Designing a minibinder for a YCII-related protein from Devosia

This site posed a problem of mixed chemistry. Its helices presented leucines and a phenylalanine among charged side chains, while the neighbouring strands and loops offered small residues and exposed backbone. A binder had to cover the greasy surface without stranding polar groups. The target was a YCII-related domain-containing protein from Devosia sp., possibly just one domain of it. Nothing here was made or assayed, and all structures and binding effects were computed.

Target sequence: MRWIAIFTNKVNTQKLREAHLQAHLEYFSAQTKITLAGSTTPHGSSASNGGVWVIKDASYEEALKICEDDPFFIAGLRQRIDLFEYKVAPKFENAV

Starting binder, 82 residues: LEEIARAFKRELIELAKKAKNPDEFLSGMFRLFMRYARAVAKKYPPEERRRFVRSAYKIMLATFRAFFGEDGEEDFYDILNF

This is the structural model for those sequences.
Amino acid sequence: MRWIAIFTNKVNTQKLREAHLQAHLEYFSAQTKITLAGSTTPHGSSASNGGVWVIKDASYEEALKICEDDPFFIAGLRQRIDLFEYKVAPKFENAV
Amino acid sequence: LEEIARAFKRELIELAKKAKNPDEFLSGMFRLFMRYARAVAKKYPPEERRRFVRSAYKIMLATFRAFFGEDGEEDFYDILNF
């Protein structure tokens, strides 16, 4: 199964992000099942409010564990994780 | 692995020289970092992957500061904040 994880970050977390960014990148670089990742920024804002991952070949429990083992989650950066089964239009199956 | 980090640094500096603005650099930087990180992940064990990421992070931050100053650093952290 494929999943989309939508992260909403807590407000005023710039120092927390800076403190844990290197550990997060180390964790992220070791993950083989994350096929797409990026940050999000609300329209009209200069600051990121979270990010999105696509996770392949996982159960719900595996996908959730991948999200929760992230140093950003452990450090308390994420206010919310929305984890949905993600069905890809056939045209884009090799993109994610 | 030190040769890979030096190659990454060289390419990153070329991106910074060619970038028209900080956003263009950050987009290119992210793509370059991911390409190198994936290549390292296929070839090296976890400890070496972490070592590469540690070096690459320092290189990325230092390069951004050198070309674009400290005022835009929030955007640097934001593009890596996924």

Each variant carried one substitution in the binder and was compared with the incumbent, the best design up to that point.

For Phe33Met, the prediction was no change in affinity. The phenylalanine, in helix 2, had only grazed target Leu25, and methionine made no lasting contact. Binder Met34 lost target Phe28 while helix 3 picked up some packing, perhaps an even trade. The starting design remained the incumbent.

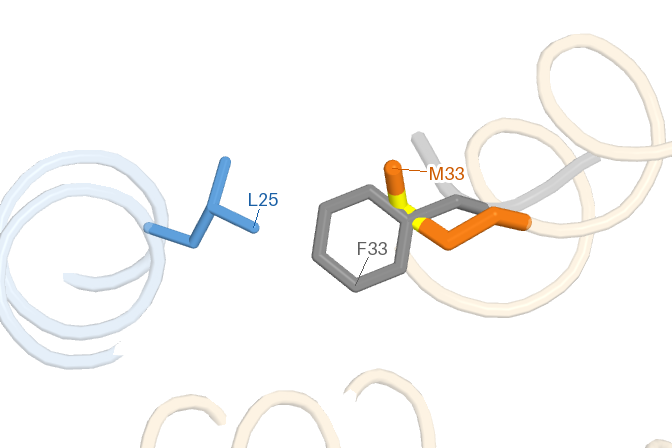
Phe33Met beside target Leu25, with the old side chain gray, the new one orange and target residues blue. These views use one predicted model apiece and draw its polar contacts as dashes; the discussion ignores those that don't recur across predictions.

Arg54Phe appeared inconsequential for predicted binding and was not kept. This helix 3 arginine had packed against target Gln22 and formed a salt bridge with target Glu26. Phenylalanine preserved only the packing, suggesting that the bridge was worth little, as is common for ion pairs competing with water.

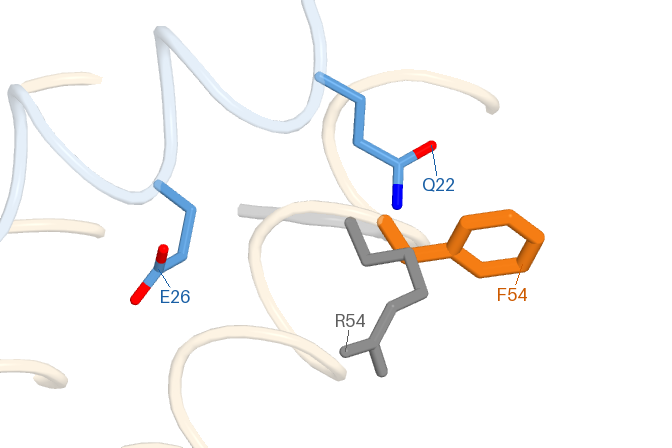
Arg54Phe with target Gln22 and Glu26.

Arg50Lys produced modelled binding equivalent to the incumbent's. Lysine retained the positive charge on helix 3, still lay against target Glu26 and also reached target Ala30. That extra touch brought no evident advantage, so arginine stayed.

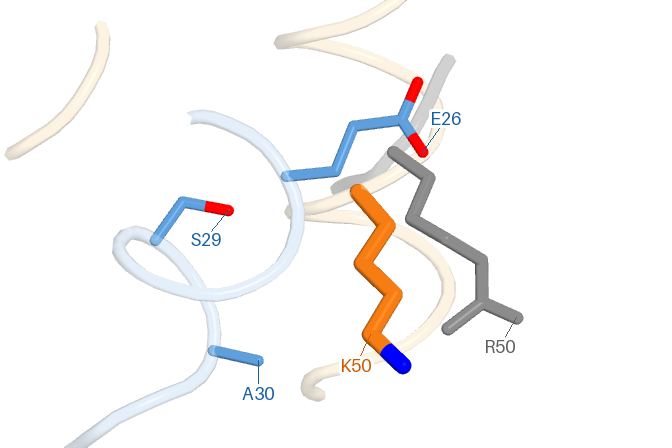
Arg50Lys with target Glu26, Ser29 and Ala30.

With Phe82Leu, computed affinity was essentially unchanged. The C-terminal phenylalanine had packed against target Leu25, Phe28, Ala37 and Gly38, with backbone hydrogen bonds to target His24 and Arg78. Leucine kept most of that packing, lost Leu25 and exchanged the Arg78 bond for one to target Trp53. A smaller hydrophobe seemed adequate in this design, but was not adopted.

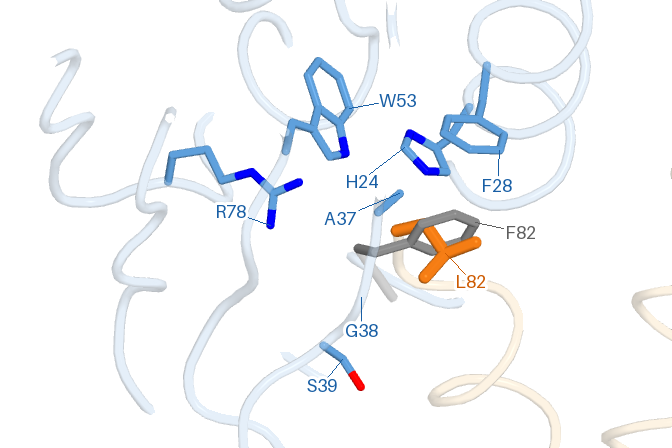
Phe82Leu among target His24, Phe28, Ala37, Gly38, Trp53 and Arg78.

Glu74Leu looked neutral for predicted binding. The glutamate, in helix 4, had scarcely reached target Gln14, whereas leucine packed against it. Covering a polar side chain with a hydrophobe probably offered little reward, and the incumbent stood.

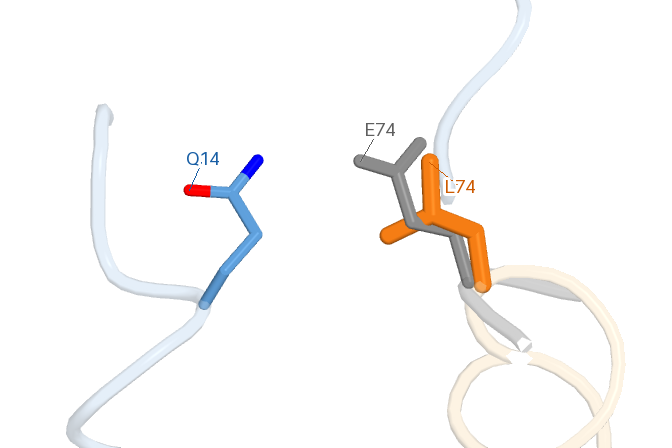
Glu74Leu beside target Gln14.

Glu74Ser also gave modelled binding on a par with the incumbent and was set aside. Serine was too short to maintain any target contact. With acidic, greasy and small polar residues all faring alike, this position looked peripheral.

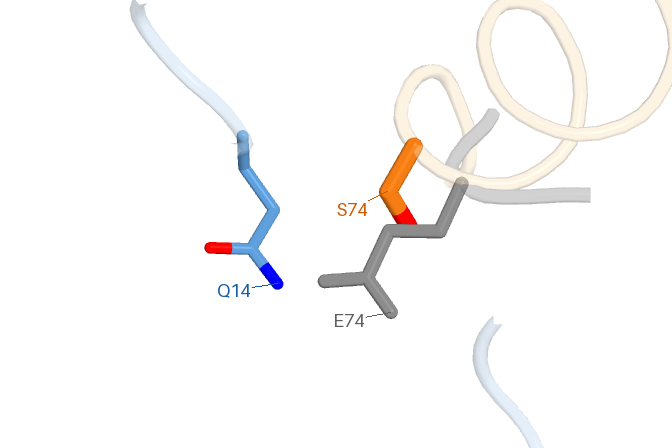
Glu74Ser beside target Gln14.

For Leu80Ile, the expected affinity stayed level. Both isomers packed from helix 4 against target Leu21 and Leu25, a natural match of aliphatic surfaces. Binder Phe30 gained contact with target Phe28 and binder Phe82 lost target Leu25, among shifts that apparently balanced out. Leucine was retained.

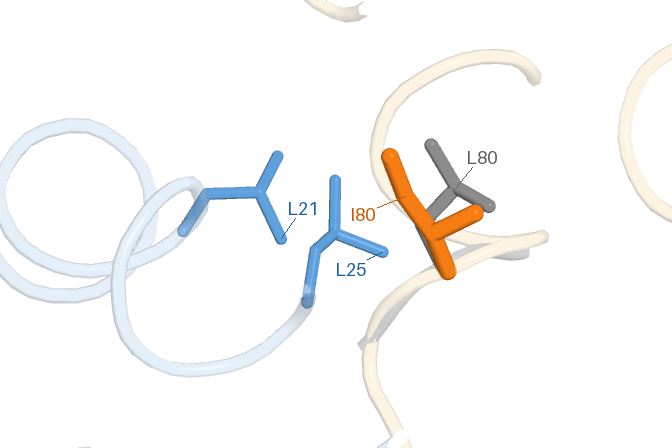
Leu80Ile with target Leu21 and Leu25.

Arg50Tyr appeared to make no difference to predicted binding and was dropped. Tyrosine rested against target Glu26 as arginine had. Despite that acidic neighbour, the position did not seem to need a positive charge.

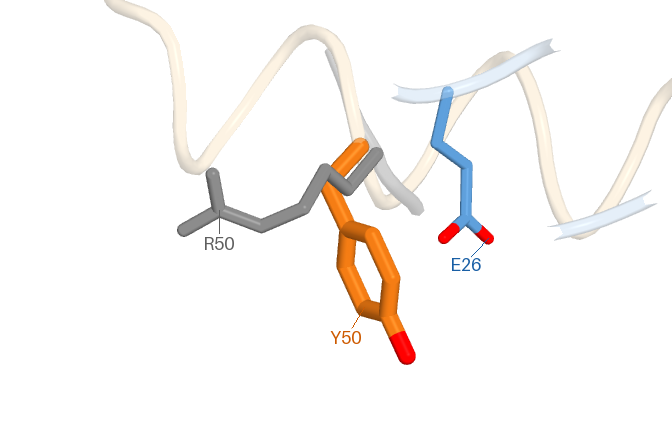
Arg50Tyr beside target Glu26.

Phe82Ser yielded computed binding comparable to the incumbent's. Serine still touched target Ala37 and Gly38 but lost target Leu25 and Phe28, and its backbone bonded to target Trp53 instead of His24 and Arg78. Meanwhile binder Glu74 formed a salt bridge with target Arg17, and binder Asn81 reached target Phe72. These gains may have compensated for the missing ring, but phenylalanine stayed.

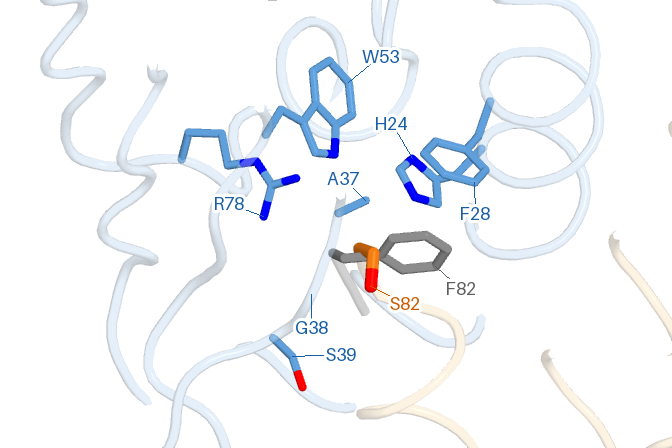
Phe82Ser among target His24, Phe28, Ala37, Gly38, Trp53 and Arg78.

For Arg54Lys, the calculation indicated no change in affinity. Lysine packed against target Gln22 but, despite its charge, did not preserve the salt bridge to target Glu26. As with phenylalanine here, the bridge seemed dispensable. The starting design still stood.

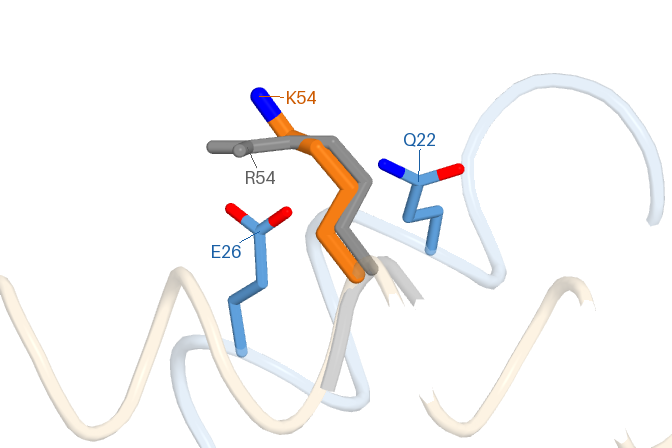
Arg54Lys with target Gln22 and Glu26.

Pro45Gly appeared beneficial to predicted binding and became the incumbent. Neither residue, in the loop before helix 3, held any contact with the target. However, binder Arg49 now packed against target Ser29 and Ala30, and binder Phe30 against target Phe28, although binder Phe82 lost target Leu25. Proline restricts the backbone and glycine frees it, so a more flexible loop may have let the adjoining helices settle better.

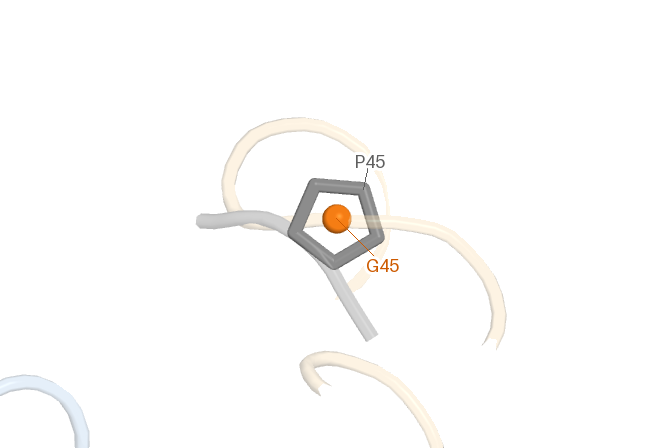
Pro45Gly, with no target residue near enough to be drawn.

Ile79Phe produced much tighter modelled binding and was carried forward together with Gly45. Both side chains, in helix 4, merely brushed target Ser39, so direct contact did not explain the gain. Nearby, binder Phe76 began packing against target Leu21, and binder Asn81 gained side-chain and backbone hydrogen bonds to target Arg78, while binder Leu80 and Phe82 each gave up some packing. The larger ring plausibly repositioned the end of the helix and the tail beyond it.

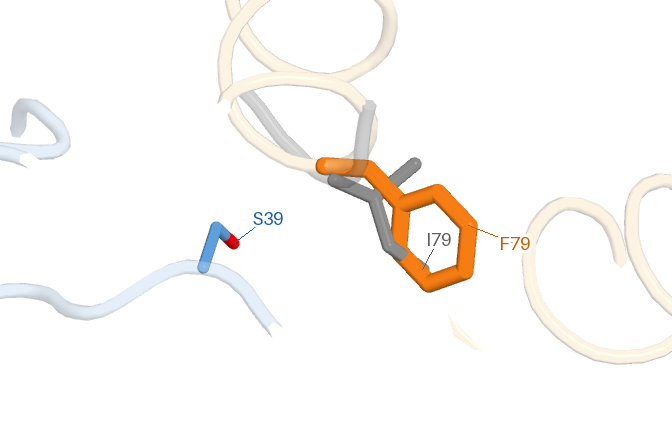
Ile79Phe beside target Ser39.

For Val53Thr, the prediction was a large loss of affinity, and valine stayed. Threonine has nearly the same shape and still packed from helix 3 against target Leu25 and Glu26. It replaced a methyl with a hydroxyl, though, which is probably costly to bury against leucine. Binder Phe33 also lost target Leu25, binder Arg50 lost target Glu26, and binder Glu74 came close to the like-charged target Glu18.

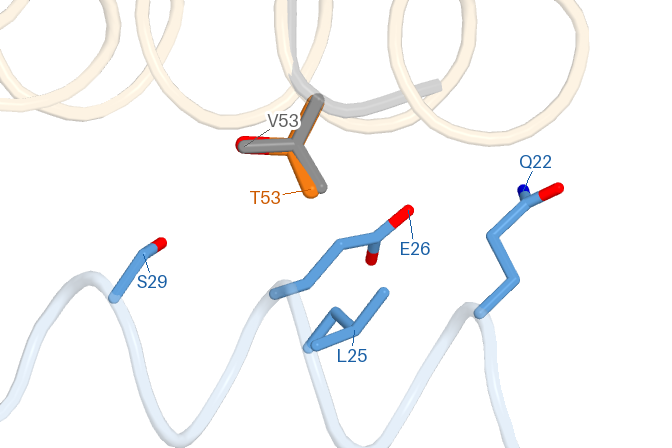
Val53Thr with target Gln22, Leu25, Glu26 and Ser29.

Phe30Ala appeared strongly detrimental to predicted binding and was rejected. The helix 2 ring had packed against target Phe28, which alanine could not reach, and binder Asn81 lost its backbone bond to target Arg78. Removing the ring likely left aromatic surface uncovered and may have loosened the binder's own packing.

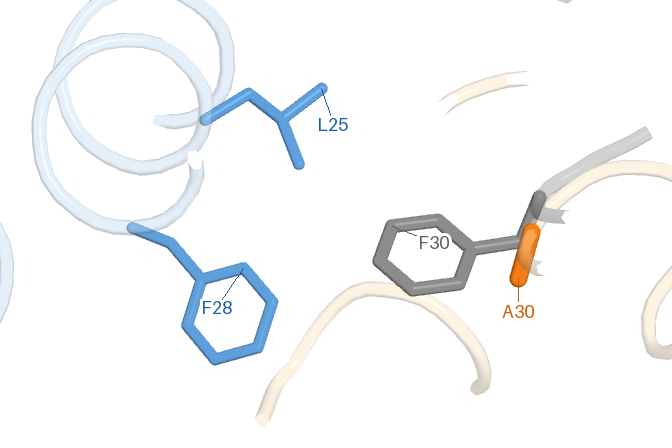
Phe30Ala with target Leu25 and Phe28.

Phe79Ala gave looser computed binding than the incumbent, so phenylalanine remained. Alanine still skimmed target Ser39, but the contacts that had arrived with the ring disappeared: binder Phe76 left target Leu21, and binder Asn81 lost its bonds to target Arg78. This reversal supported the idea that bulk here positioned the neighbouring residues.

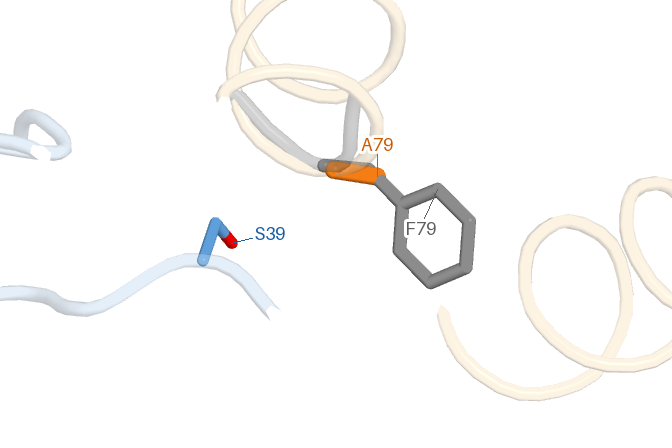
Phe79Ala beside target Ser39.

Phe82Leu, now tried alongside Gly45 and Phe79, brought a large predicted loss of affinity and was discarded. Leucine kept the packing against target Phe28, Ala37 and Gly38, but its backbone bonded to target Trp53 in place of both His24 and Arg78. Binder Phe76 also lost target Leu21, and binder Glu74 approached target Glu18. The same substitution had been neutral in the starting design, so the improved interface probably depended more on exact placement of the tail.

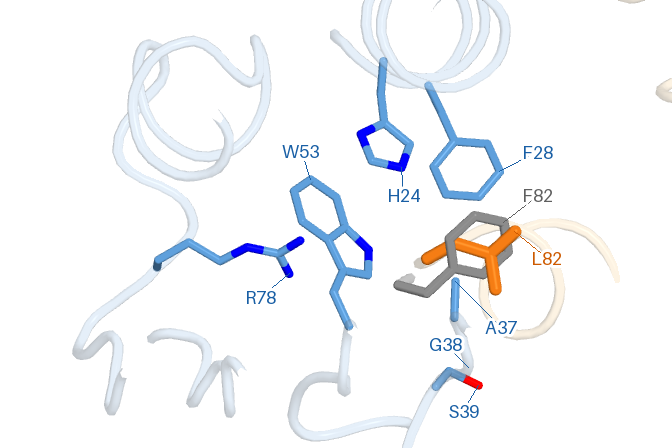
Phe82Leu among target His24, Phe28, Ala37, Gly38, Trp53 and Arg78.

Phe82Tyr looked very damaging to modelled binding and was not kept. Tyrosine preserved the ring's packing and added target Ser39, yet its backbone also switched from target His24 and Arg78 to Trp53. Binder Asp78 lost its backbone bond to target Ser39, and binder Asn81 its bonds to target Arg78. Accommodating the extra hydroxyl may have displaced the tail from its polar partners.

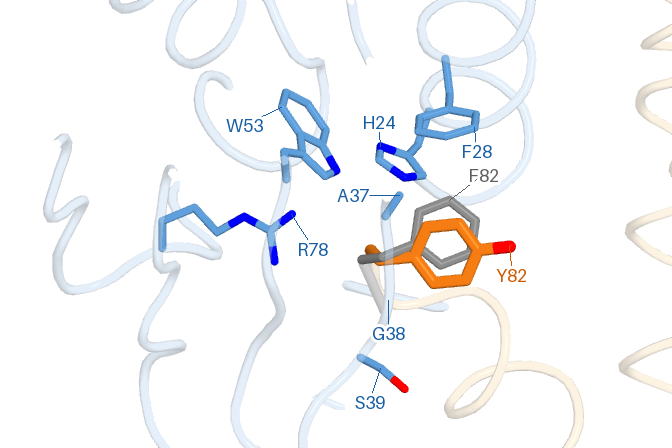
Phe82Tyr among target His24, Phe28, Gly38, Ser39, Trp53 and Arg78.

Asn81Arg produced far looser predicted binding, leaving the incumbent in place. In the binder's tail, the asparagine side chain had hydrogen-bonded to target Asn9, Ser48 and Arg78. Of those bonds arginine retained only the one to Ser48, although the backbone bond to Arg78 survived. It reached target Phe72 but placed a positive charge near target Arg17, and binder Asp78 lost its bond to target Ser39. Repulsion and excess length probably outweighed the new packing.

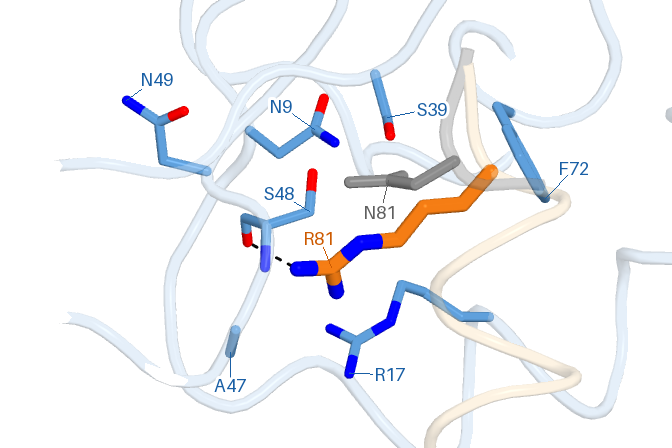
Asn81Arg with target Asn9, Arg17, Ser39, Ser48 and Phe72.

The best design overall carried Pro45Gly and Ile79Phe. Its predicted binding was far better than that of the starting design, and its interface was modelled with confidence.

Final binder: LEEIARAFKRELIELAKKAKNPDEFLSGMFRLFMRYARAVAKKYGPEERRRFVRSAYKIMLATFRAFFGEDGEEDFYDFLNF

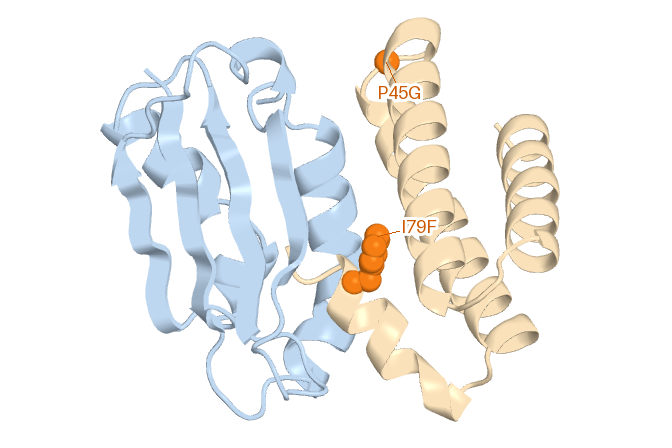
The final complex, with the target pale blue, the binder pale orange and the side chains at Gly45 and Phe79, the positions changed from the start, marked by orange spheres.

Taken together, the predictions favored hydrophobic cover for target Leu21, Leu25 and Phe28. That meant an aromatic ring at binder position 30 and a nonpolar valine at 53, accompanied in the model by binder Phe33, Met34, Tyr57, Phe76, Tyr77 and Leu80. They also favored a precisely seated tail, with binder Asp78 paired with target Arg17, a compact neutral amide at 81, and phenylalanine at 82, whose backbone bonded to target His24 and Arg78. Glycine at binder position 45 and a bulky ring at 79 seemed to help indirectly, while positions 50, 54 and 74 were permissive, at least in the starting design. The changes to avoid in the improved binder were a hydroxyl at 53, truncation at 30 or 79, leucine or tyrosine at 82, and a long, positive side chain at 81 next to target Arg17.